# Mutations at the Interface of a Binder for the DUF6922 Domain-Containing Protein

Target, the DUF6922 domain-containing protein: MNDENRLPKSAYRYFWEIDPAQLDVSAHPRYVIERLLEYGDFPELRWLFRRFPREQIVDTLKRSRQLSRRRAAFWALYFDVPSHSVRCLQKPFHQQRDAIWPY

Starting binder: MESLAKEVTEVLRDAMERAEDGGDDREIFRDVLEEIKDILKDSPLLEKVEELEENADSNDDSPFDKFVKIFELVAEEAEEELEEEEQ

In silico complex, binder last:
């Protein structure tokens, strides 16, 4: 039975750290969303957009540190999200802001 | 005059809606490429997109990776055009 808590088989190749057939999608939504935004093709992206609310996908896009800049830039424009709100598109820190708070 | 990147983005949004409705991925990919090439028909970017398409076939890029690369190319050119107009 193909249910909403399991990855589609076409996505298995993108999840090399674990056994993808055993992955509980509802327990690890950010991991799944991040990986498919970075590596997914049309079948996996079609499943992704049907499986998760748009708002959850956008929130993951904004907070993720795992996306390449190319994919992050694409999704930011696709979802009409300002690039400054997407962590993968923000400039890296050179100086720590916490110099005033040395604890 | 609207941005080419905005027009290309709208084509990609429509393609994703077709994919969600269960459309054939290869047909969607071909239709999207034709639409993008029509948008770019009077732009020097058309030749660059055609070169990218040929190279992606050689590199075994997925169809969606091809779209992402085309989008990046169009976005870079749009940024250059804005800089030239400001001067």
């Amino acid at each position: 039975m193909n249910d909403e808590n399991r990855l589609p088989k076409s996505a298995y190749r993108y999840f090399w750290e674990i056994d993808p057939a055993q992955l509980d999608v509802s327990a690890h939504p950010r991991y799944v969303i991040e990986r498919l935004l970075e590596y997914g093709d049309f079948p996996e992206l079609r499943w992704l957009f049907r499986r998760f609310p748009r708002e959850q996908i956008v929130d993951t896009l904004k907070r993720s540190r795992q996306l390449s800049r190319r994919r992050a830039a694409f999704w930011a424009l696709y979802f009409d999200v300002p690039s400054h709100s997407v962590r993968c598109l923000q400039k890296p820190f050179h100086q720590q802001r916490d110099a005033i708070w040395p604890y | 005059m609207e941005s080419l990147a905005k027009e290309v983005t709208e084509v990609l949004r429509d393609a994703m809606e077709r994919a969600e409705d269960g459309g054939d991925d290869r047909e969607i990919f071909r239709d999207v490429l034709e639409e993008i090439k029509d948008i770019l028909k009077d732009s020097p970017l058309l030749e660059k997109v055609e070169e990218l398409e040929e190279n992606a076939d050689s590199n075994d890029d997925s169809p969606f990776d091809k779209f992402v690369k085309i989008f990046e190319l169009v976005a870079e050119e749009a940024e250059e055009e804005l800089e030239e107009e400001e001067q």

All structures here are computed, and every effect described is a structure prediction model's scoring of the interface, with no experiment behind it.

## Ser62 to Thr with Asp65 to Arg

What Ser62 to Thr and Asp65 to Arg do together to binding is, by prediction, weaken it. The comparison is with the incumbent, the best design so far, which here is the starting binder. In it, Ser62 sits in the loop before the binder's fourth helix and makes only marginal contact with the target's Asp41. Asp65, on that helix, forms a salt bridge with the target's Arg71. The model finds no reliable placement for the candidate, so its new contacts cannot be read. A likely reason for the loss is charge, since Arg65 would offer a positive group to a positive partner. The incumbent stays unchanged.

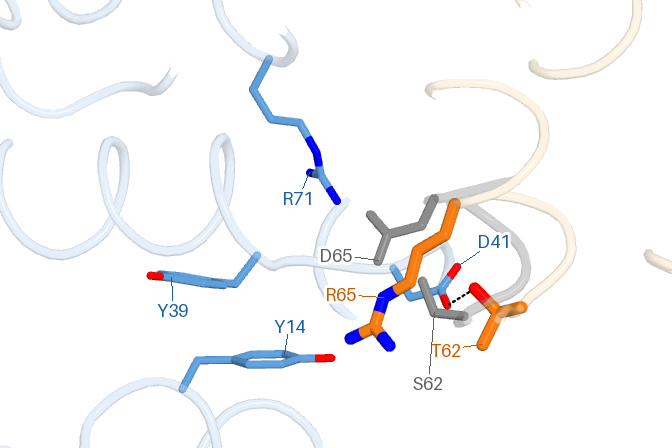
Ser62 to Thr and Asp65 to Arg near the target's Tyr14, Tyr39, Asp41 and Arg71, with old side chains in gray, new ones in orange and target residues in blue. Here and below, any dashes link polar atoms that lie close in one sampled model; the text goes by what most predictions agree on, which may be fewer bonds.

## Met16 to Gly with Glu20 to Ser

With Met16 to Gly and Glu20 to Ser introduced, the predicted affinity of the binder for the target falls. Both positions lie on the first helix. In the incumbent, Met16 rests against the target's Phe42, Leu45, Phe49 and Tyr78, while Glu20 touches Phe49 and its backbone hydrogen-bonds to Arg50. The candidate has no dependable predicted pose. Glycine has no side chain with which to cover this largely hydrophobic group, which probably contributes to the loss, though the share of each mutation is unknown. Neither is kept.

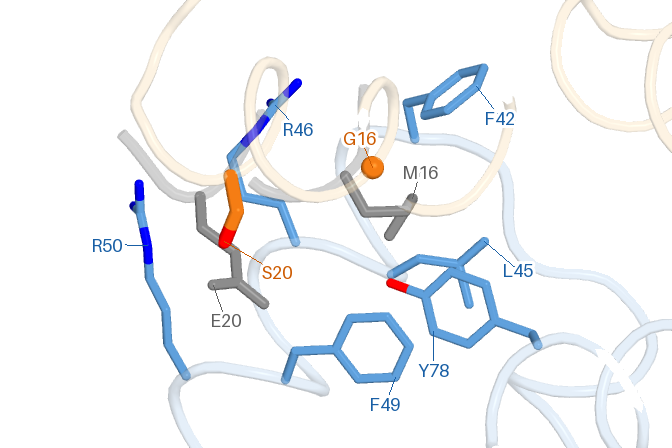
Met16 to Gly and Glu20 to Ser, with the target's Phe42, Leu45, Arg46, Phe49, Arg50 and Tyr78.

## Arg13 to Lys with Pro63 to Ala and Glu72 to Asp

The predicted grip of the variant carrying Arg13 to Lys, Pro63 to Ala and Glu72 to Asp neither tightens nor loosens appreciably. On the first helix, Arg13 hydrogen-bonds through its side chain to the backbone of the target's Leu77 and Tyr78. Lys13 gives up those bonds, keeps its contact with Tyr78 and gains a salt bridge with Asp80. At the start of the fourth helix, Ala63 still touches Phe42 and adds a backbone hydrogen bond to Asp41. Further along, Asp72 stays against Arg70 but loses the salt bridge that Glu72 makes. Gains and losses may simply offset one another. The incumbent remains the starting binder.

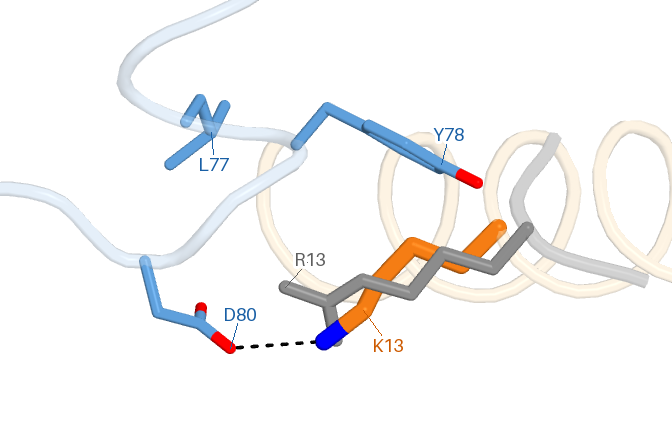
Arg13 to Lys, with the target's Leu77, Tyr78 and Asp80.

## Leu12 to Phe with Phe71 to Leu

Binding strength for the variant with Leu12 to Phe and Phe71 to Leu is predicted to be about level with the incumbent's. Position 12, on the first helix, lies against the target's Phe74 before and after the change. Position 71, on the fourth helix, likewise keeps its contacts with Phe74 and Leu77. One aromatic side chain is gained and another lost, all within hydrophobic contacts, which probably explains why so little changes. Neither mutation is carried forward.

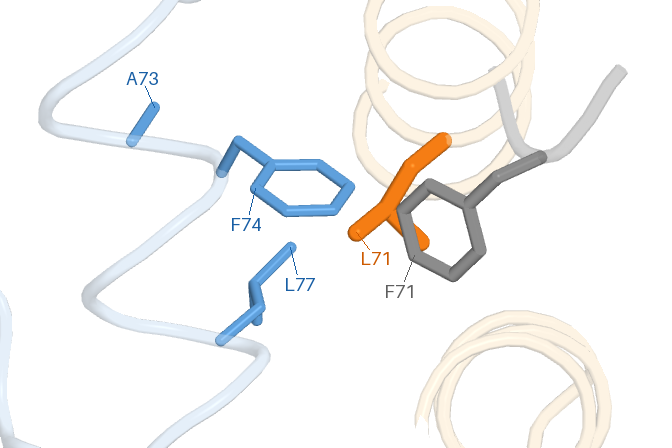
Phe71 to Leu, with the target's Ala73, Phe74 and Leu77.

## Ala19 to Arg with Glu72 to Gly

The variant with Ala19 to Arg and Glu72 to Gly is predicted to be about as able to bind the target as the incumbent. Ala19, on the first helix, touches the target's Arg46 and hydrogen-bonds to it through its backbone. Arg19 loses both interactions and makes only slight contact with Arg50. On the fourth helix, Gly72 gives up the salt bridge and contact that Glu72 has with Arg70, and the binder's Phe71 also loses Leu77. The contacts alone would suggest a cost, and they do not explain why none is predicted. The incumbent stands.

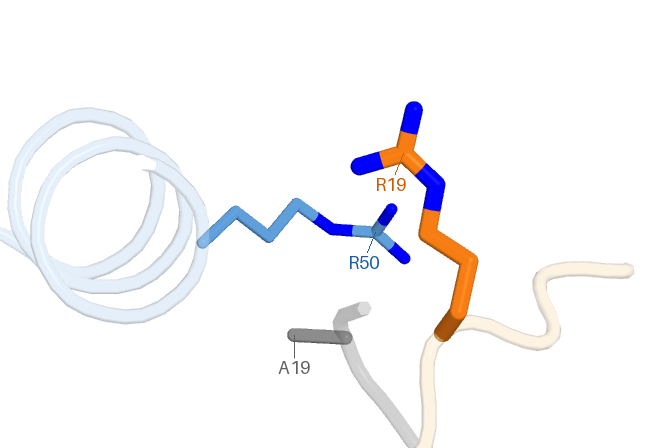
Ala19 to Arg beside the target's Arg50, with the old binder laid onto the new pose.

## Ala19 to Val with Phe67 to Leu

What Ala19 to Val and Phe67 to Leu do together to binding is, by prediction, strengthen it. Val19 keeps the backbone hydrogen bond and the contact with the target's Arg46, and it now reaches Phe42 as well. Leu67, on the fourth helix, makes marginal contact with Phe42, where Phe67 has no lasting contact with the target. Nearby, Met16 exchanges Phe42 for Trp75, Glu20 gains a hydrogen bond to Tyr78, and the backbone of Gly23 gains one to Arg46. The larger hydrophobic side chain at position 19 plausibly helps by meeting Phe42, but the two mutations are not separated. Both are carried forward in the new incumbent.

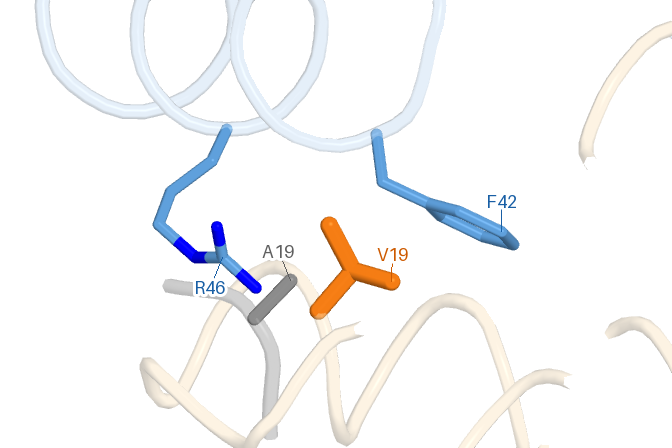
Ala19 to Val, with the target's Phe42 and Arg46.

## Ile28 to Ser with Glu72 to Gly

With Ile28 to Ser and Glu72 to Gly introduced, the predicted affinity of the binder falls. Ile28, on the second helix, has slight contact with the target's Phe42, and Ser28 has none that lasts. Gly72 again forfeits the contact and salt bridge with Arg70. Glu72 to Gly also appears in the roughly neutral pairing with Ala19 to Arg, so suspicion falls on Ile28 to Ser, where a polar group replaces a hydrophobic one. That comparison is indirect, because the incumbent has changed in between. Neither mutation is kept.

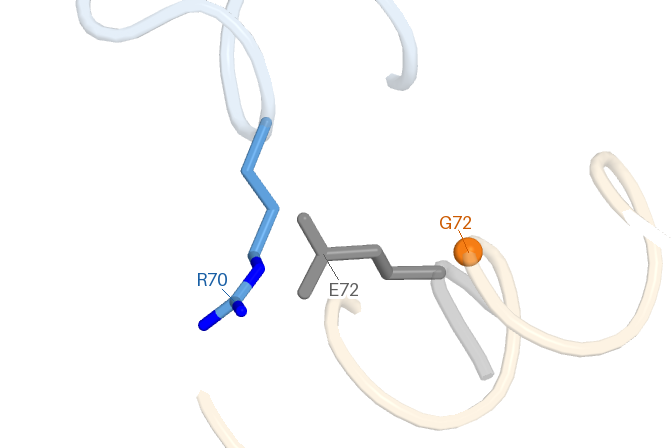
Glu72 to Gly, with the target's Arg70.

## Phe71 to Gln with Ala75 to Leu

The predicted grip of the variant with Phe71 to Gln and Ala75 to Leu tightens greatly. Both positions are on the fourth helix. In the current incumbent, Phe71 lies against the target's Phe74 alone, whereas Gln71 touches both Phe74 and Leu77. Ala75 has no lasting contact with the target, and Leu75 now meets Leu77. On the first helix, Glu20 also gains a salt bridge with Arg54. A likely contribution comes from Leu75, which sets one hydrophobic side chain against another, but the pair cannot be divided. Both mutations join the new incumbent.

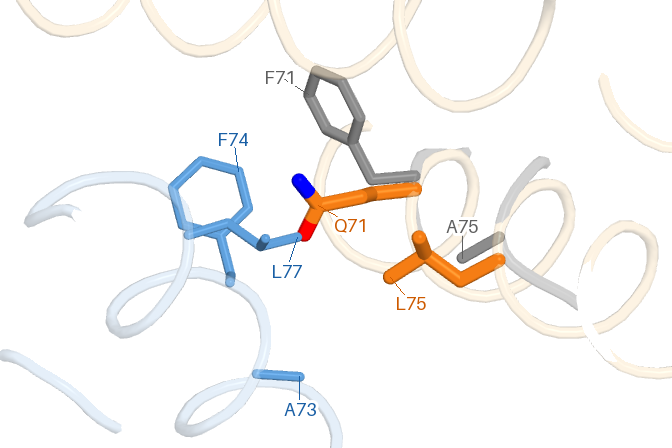
Phe71 to Gln and Ala75 to Leu, with the target's Ala73, Phe74 and Leu77.

## Arg13 to Tyr with Leu75 to Glu

Binding strength for the variant with Arg13 to Tyr and Leu75 to Glu is predicted to be lower than the incumbent's. Tyr13 remains against the target's Tyr78 but lacks the side-chain hydrogen bonds that Arg13 makes to the backbone of Leu77 and Tyr78. Glu75 still touches Leu77, though a charged group is probably a poorer match for that hydrophobic residue than leucine is. Elsewhere, Leu67 gains contact with Phe42 and Met16 loses Phe74. Arg13 and Leu75 both remain in the incumbent.

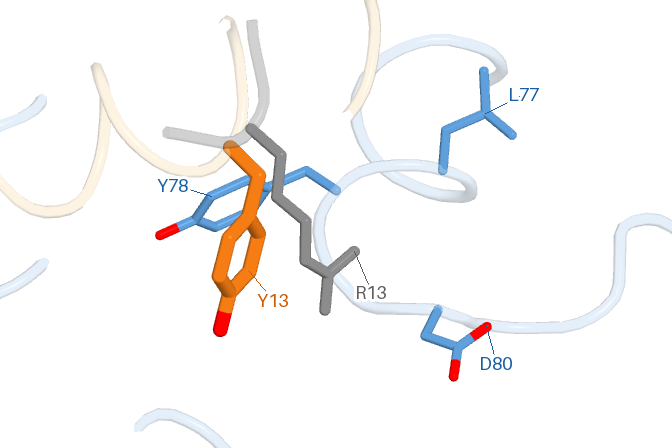
Arg13 to Tyr, with the target's Leu77, Tyr78 and Asp80.

## Phe64 to Tyr with Val68 to Tyr

The variant with Phe64 to Tyr and Val68 to Tyr is predicted to be far less able to bind the target. Phe64, on the fourth helix, touches the target's Asp41, Phe42, Leu45, Arg71, Phe74 and Trp75, and its backbone hydrogen-bonds to Asp41. Val68, on the same helix, lies against Arg70 and Phe74. The candidate's pose is too uncertain for its contacts to be read. Both tyrosines are larger and more polar than the residues they replace, which may make them hard to accommodate. The incumbent is unchanged.

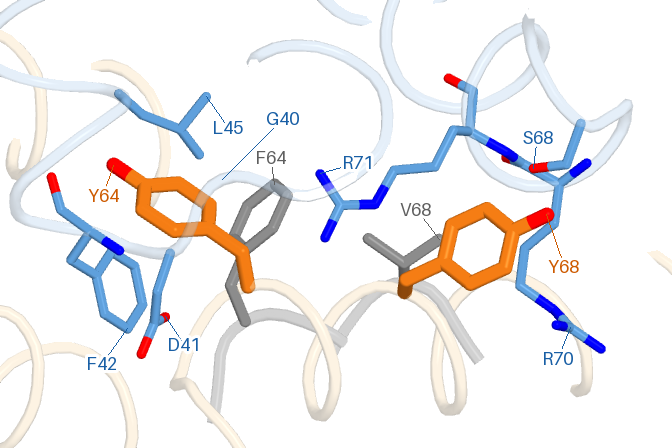
Phe64 to Tyr and Val68 to Tyr, with the variant laid onto the earlier design's pose and the target's Gly40, Asp41, Phe42, Leu45, Ser68, Arg70 and Arg71 drawn.

## Glu17 to Asn with Asp21 to Glu

What Glu17 to Asn and Asp21 to Glu do together to binding is, by prediction, leave it about as it is. Both lie on the first helix, where Glu17 has slight contact with the target's Tyr78 and Asp21 with Arg50. Asn17 hydrogen-bonds to Tyr78, and the backbone of Glu21 hydrogen-bonds to Arg50. Leu67 also gains contact with Phe42, while Glu20 loses its salt bridge with Arg54. That loss may cancel the modest gains. Neither mutation is carried forward.

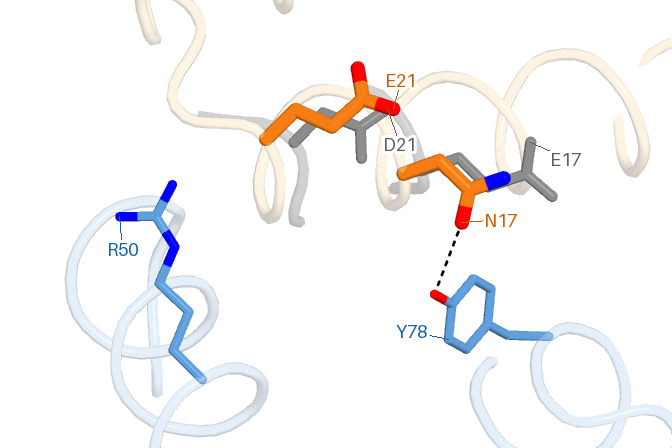
Glu17 to Asn and Asp21 to Glu, with the target's Arg50 and Tyr78.

## Gly22 to Glu with Asp65 to Arg and Gln71 to Glu

With Gly22 to Glu, Asp65 to Arg and Gln71 to Glu introduced, the predicted affinity of the binder falls steeply. Gly22, in the loop after the first helix, loses its slight contacts with the target's Arg46 and Arg50 on becoming glutamate. Arg65 gives up the salt bridge with Arg71, lies close to that like charge, and hydrogen-bonds through its side chain to the backbone of Tyr39. Glu71 keeps contact with Phe74 and Leu77. Nearby, the backbone of Phe64 loses its hydrogen bond to Asp41, while Ser62 gains a hydrogen bond to that residue but no longer rests against it. Repulsion between Arg65 and Arg71 is a plausible part of the cost. None of the three is kept.

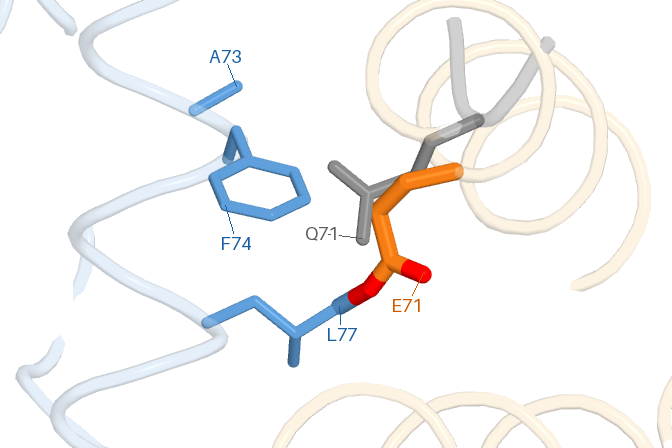
Gln71 to Glu, with the target's Ala73, Phe74 and Leu77.

## Thr9 to Val with Glu20 to Val

The predicted grip of the variant with Thr9 to Val and Glu20 to Val tightens. Both positions are on the first helix. Position 9 touches the target's Leu77 before and after. Val20 surrenders the salt bridge with Arg54 and the hydrogen bond to Tyr78, yet it stays against Phe49 and its backbone hydrogen-bonds to Arg50. Glu17 now hydrogen-bonds to Tyr78, and Leu67 meets Phe42. Valine may suit both places because it is hydrophobic, as Leu77 and Phe49 are. The two mutations enter the incumbent together, so their separate effects remain unknown.

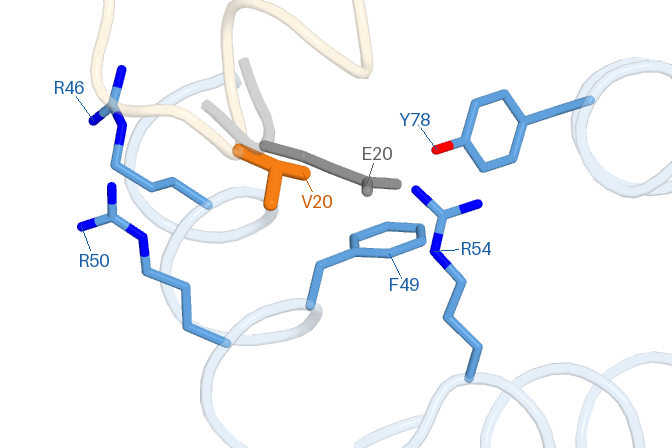
Glu20 to Val, with the target's Arg46, Phe49, Arg50, Arg54 and Tyr78.

## Phe29 to Leu with Val68 to Trp

Binding strength for the variant with Phe29 to Leu and Val68 to Trp is predicted to be far lower than the incumbent's. On the second helix, Phe29 lies against the target's Phe42, and Leu29 keeps only a trace of that contact. On the fourth, Trp68 leaves Arg70 and Phe74 and rests against Arg71 instead. The disturbance spreads to the first helix, where Met16 loses Phe74 and Trp75 and Glu17 loses its hydrogen bond to Tyr78. Tryptophan's bulk is a likely cause of some of this shift, though Phe29 to Leu may contribute. The incumbent keeps Phe29 and Val68.

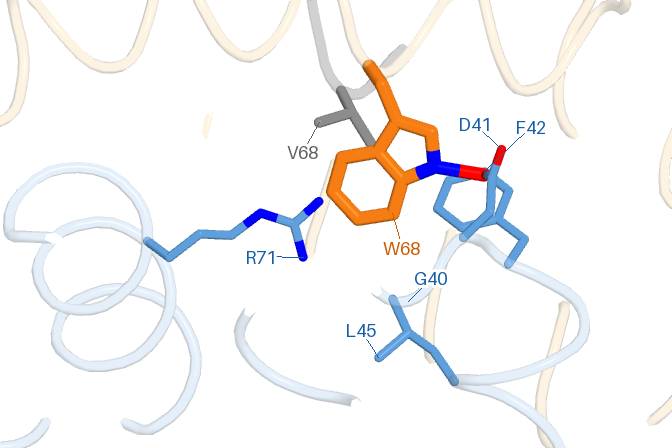
Val68 to Trp, with the old binder laid onto the new pose and the target's Gly40, Asp41, Phe42, Leu45 and Arg71 drawn.

## Arg13 to Ala with Phe64 to Asp

The variant with Arg13 to Ala and Phe64 to Asp is predicted to be far less able to bind the target. In the incumbent, Arg13 touches the target's Tyr78 and hydrogen-bonds to the backbone of Leu77. Phe64 still occupies its place among Asp41, Phe42, Leu45, Arg71, Phe74 and Trp75. No trustworthy pose emerges for the candidate. Placing a negative charge among several hydrophobic residues, close to the negative Asp41, is probably unfavorable, but the loss of Arg13 could also matter. Both original residues stay.

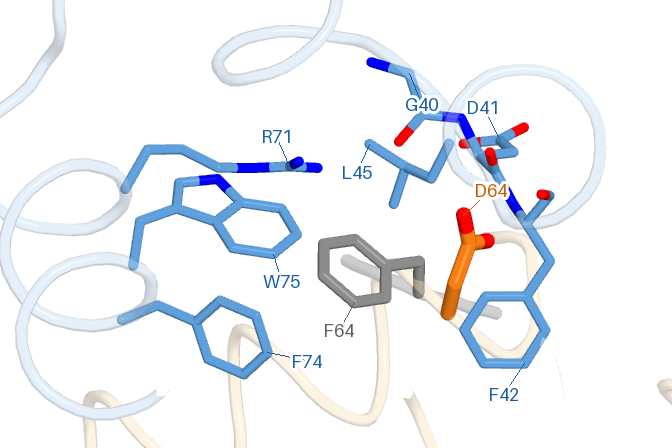
Phe64 to Asp, with the target's Gly40, Asp41, Phe42, Leu45, Arg71, Phe74 and Trp75.

## Glu2 to Arg with Val32 to Ala and Glu79 to Gln

What Glu2 to Arg, Val32 to Ala and Glu79 to Gln do together to binding is, by prediction, strengthen it. The positions lie on the first, second and fourth helices respectively, and none has lasting contact with the target before or after mutation. The contacts therefore do not explain the gain, nor do they show which mutation matters. All three are carried forward in the new incumbent.

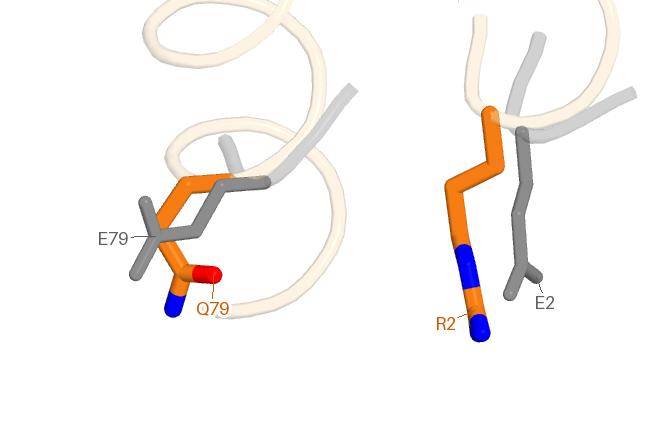
Glu2 to Arg and Glu79 to Gln, with no target residue close enough to be drawn.

## Lys69 to Arg with Gln71 to Asp

With Lys69 to Arg and Gln71 to Asp introduced, the predicted affinity of the binder falls steeply. Both positions are on the fourth helix. Lysine and arginine at position 69 behave alike, each touching the target's Arg70 despite the like charge. Asp71 keeps the contact with Phe74 that Gln71 makes, and Pro63 even gains Phe42. The contact list thus shows no clear damage. One possible reason is that a charged side chain suits the surface of Phe74 less well than a neutral one. Neither mutation is kept.

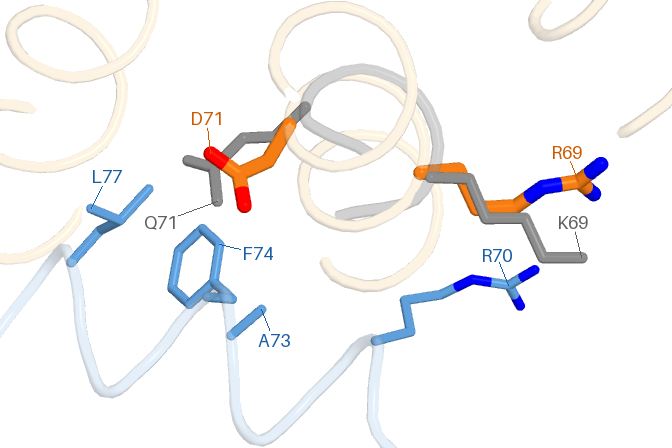
Lys69 to Arg and Gln71 to Asp, with the target's Arg70, Ala73, Phe74 and Leu77.

## Leu12 to Asn with Met16 to Leu and Asp21 to Glu

The predicted grip of the variant with Leu12 to Asn, Met16 to Leu and Asp21 to Glu neither tightens nor loosens appreciably. All three positions are on the first helix. Asn12 still touches the target's Phe74, and Glu21 keeps the slight contact with Arg50. Leu16 gives up Leu45 and Phe49 but gains Phe42, while holding Phe74, Trp75 and Tyr78. Being hydrophobic like methionine, it probably replaces much of what Met16 provides. Elsewhere, the backbone of Gly23 loses its hydrogen bond to Arg46, and Phe29 and Leu67 lose Phe42. The incumbent is unchanged.

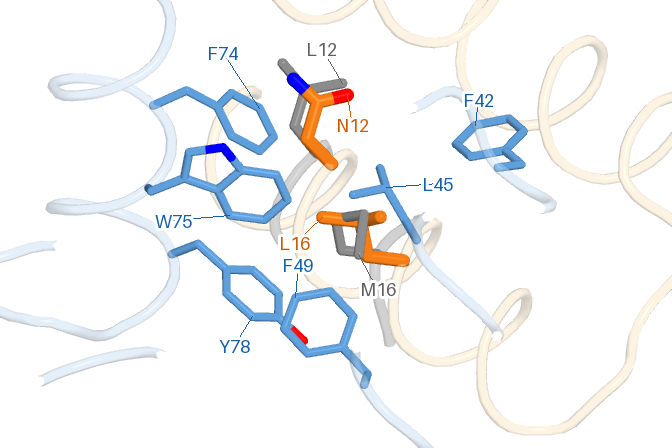
Met16 to Leu and Leu12 to Asn, with the target's Phe42, Leu45, Phe49, Phe74, Trp75 and Tyr78.

## The Final Design

The overall best is the incumbent formed with Glu2 to Arg, Val32 to Ala and Glu79 to Gln. It also carries Thr9 to Val, Ala19 to Val, Glu20 to Val, Phe67 to Leu, Phe71 to Gln and Ala75 to Leu. Its binding is predicted to be far stronger than that of the starting binder.

Final binder: MRSLAKEVVEVLRDAMERVVDGGDDREIFRDALEEIKDILKDSPLLEKVEELEENADSNDDSPFDKLVKIQELVLEEAQEELEEEEQ

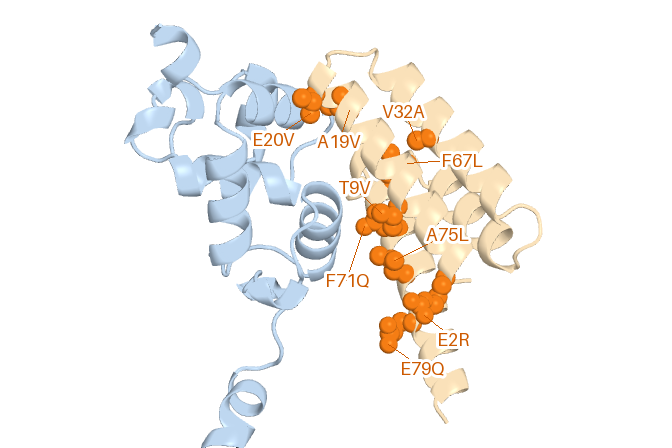
The whole final complex, with the target in pale blue, the binder in pale orange and the side chains that differ from the start as orange spheres.

## What This Target Wants from a Binder

The predictions favor a hydrophobic core carried by the binder's first and fourth helices. Phe64 is its broadest contact, set among the target's Phe42, Leu45, Phe74 and Trp75. Both candidates that replace it, with tyrosine or aspartate, fare far worse, although each carries a second mutation. Val68 beside it appears to need a small hydrophobic side chain, since the candidates with tyrosine or tryptophan there also fall far behind. Position 16 favors a sizeable hydrophobic residue: leucine is tolerated in company, whereas glycine appears in a weaker candidate.

Around this core, valine at positions 9, 19 and 20 and leucine at 67 and 75 all belong to improved combinations. Position 71 accepts leucine in a neutral pair and glutamine in a much improved one, but both candidates with an acid there are far worse. A neutral side chain is therefore the safer choice.

Charge matters most clearly at position 65, where aspartate pairs with the target's Arg71 and both candidates with arginine lose ground. At position 13, arginine or lysine is favored over tyrosine or alanine, with the caution that each was tested in company. The salt bridge from Glu72 to Arg70 looks less essential, because two candidates without it hold level.

The predictions thus advise against bulk at position 68, acids at 71 and positive charge at 65. They also leave a reminder that contacts are not the whole account: three mutations away from the target accompany a predicted gain that the interface does not explain.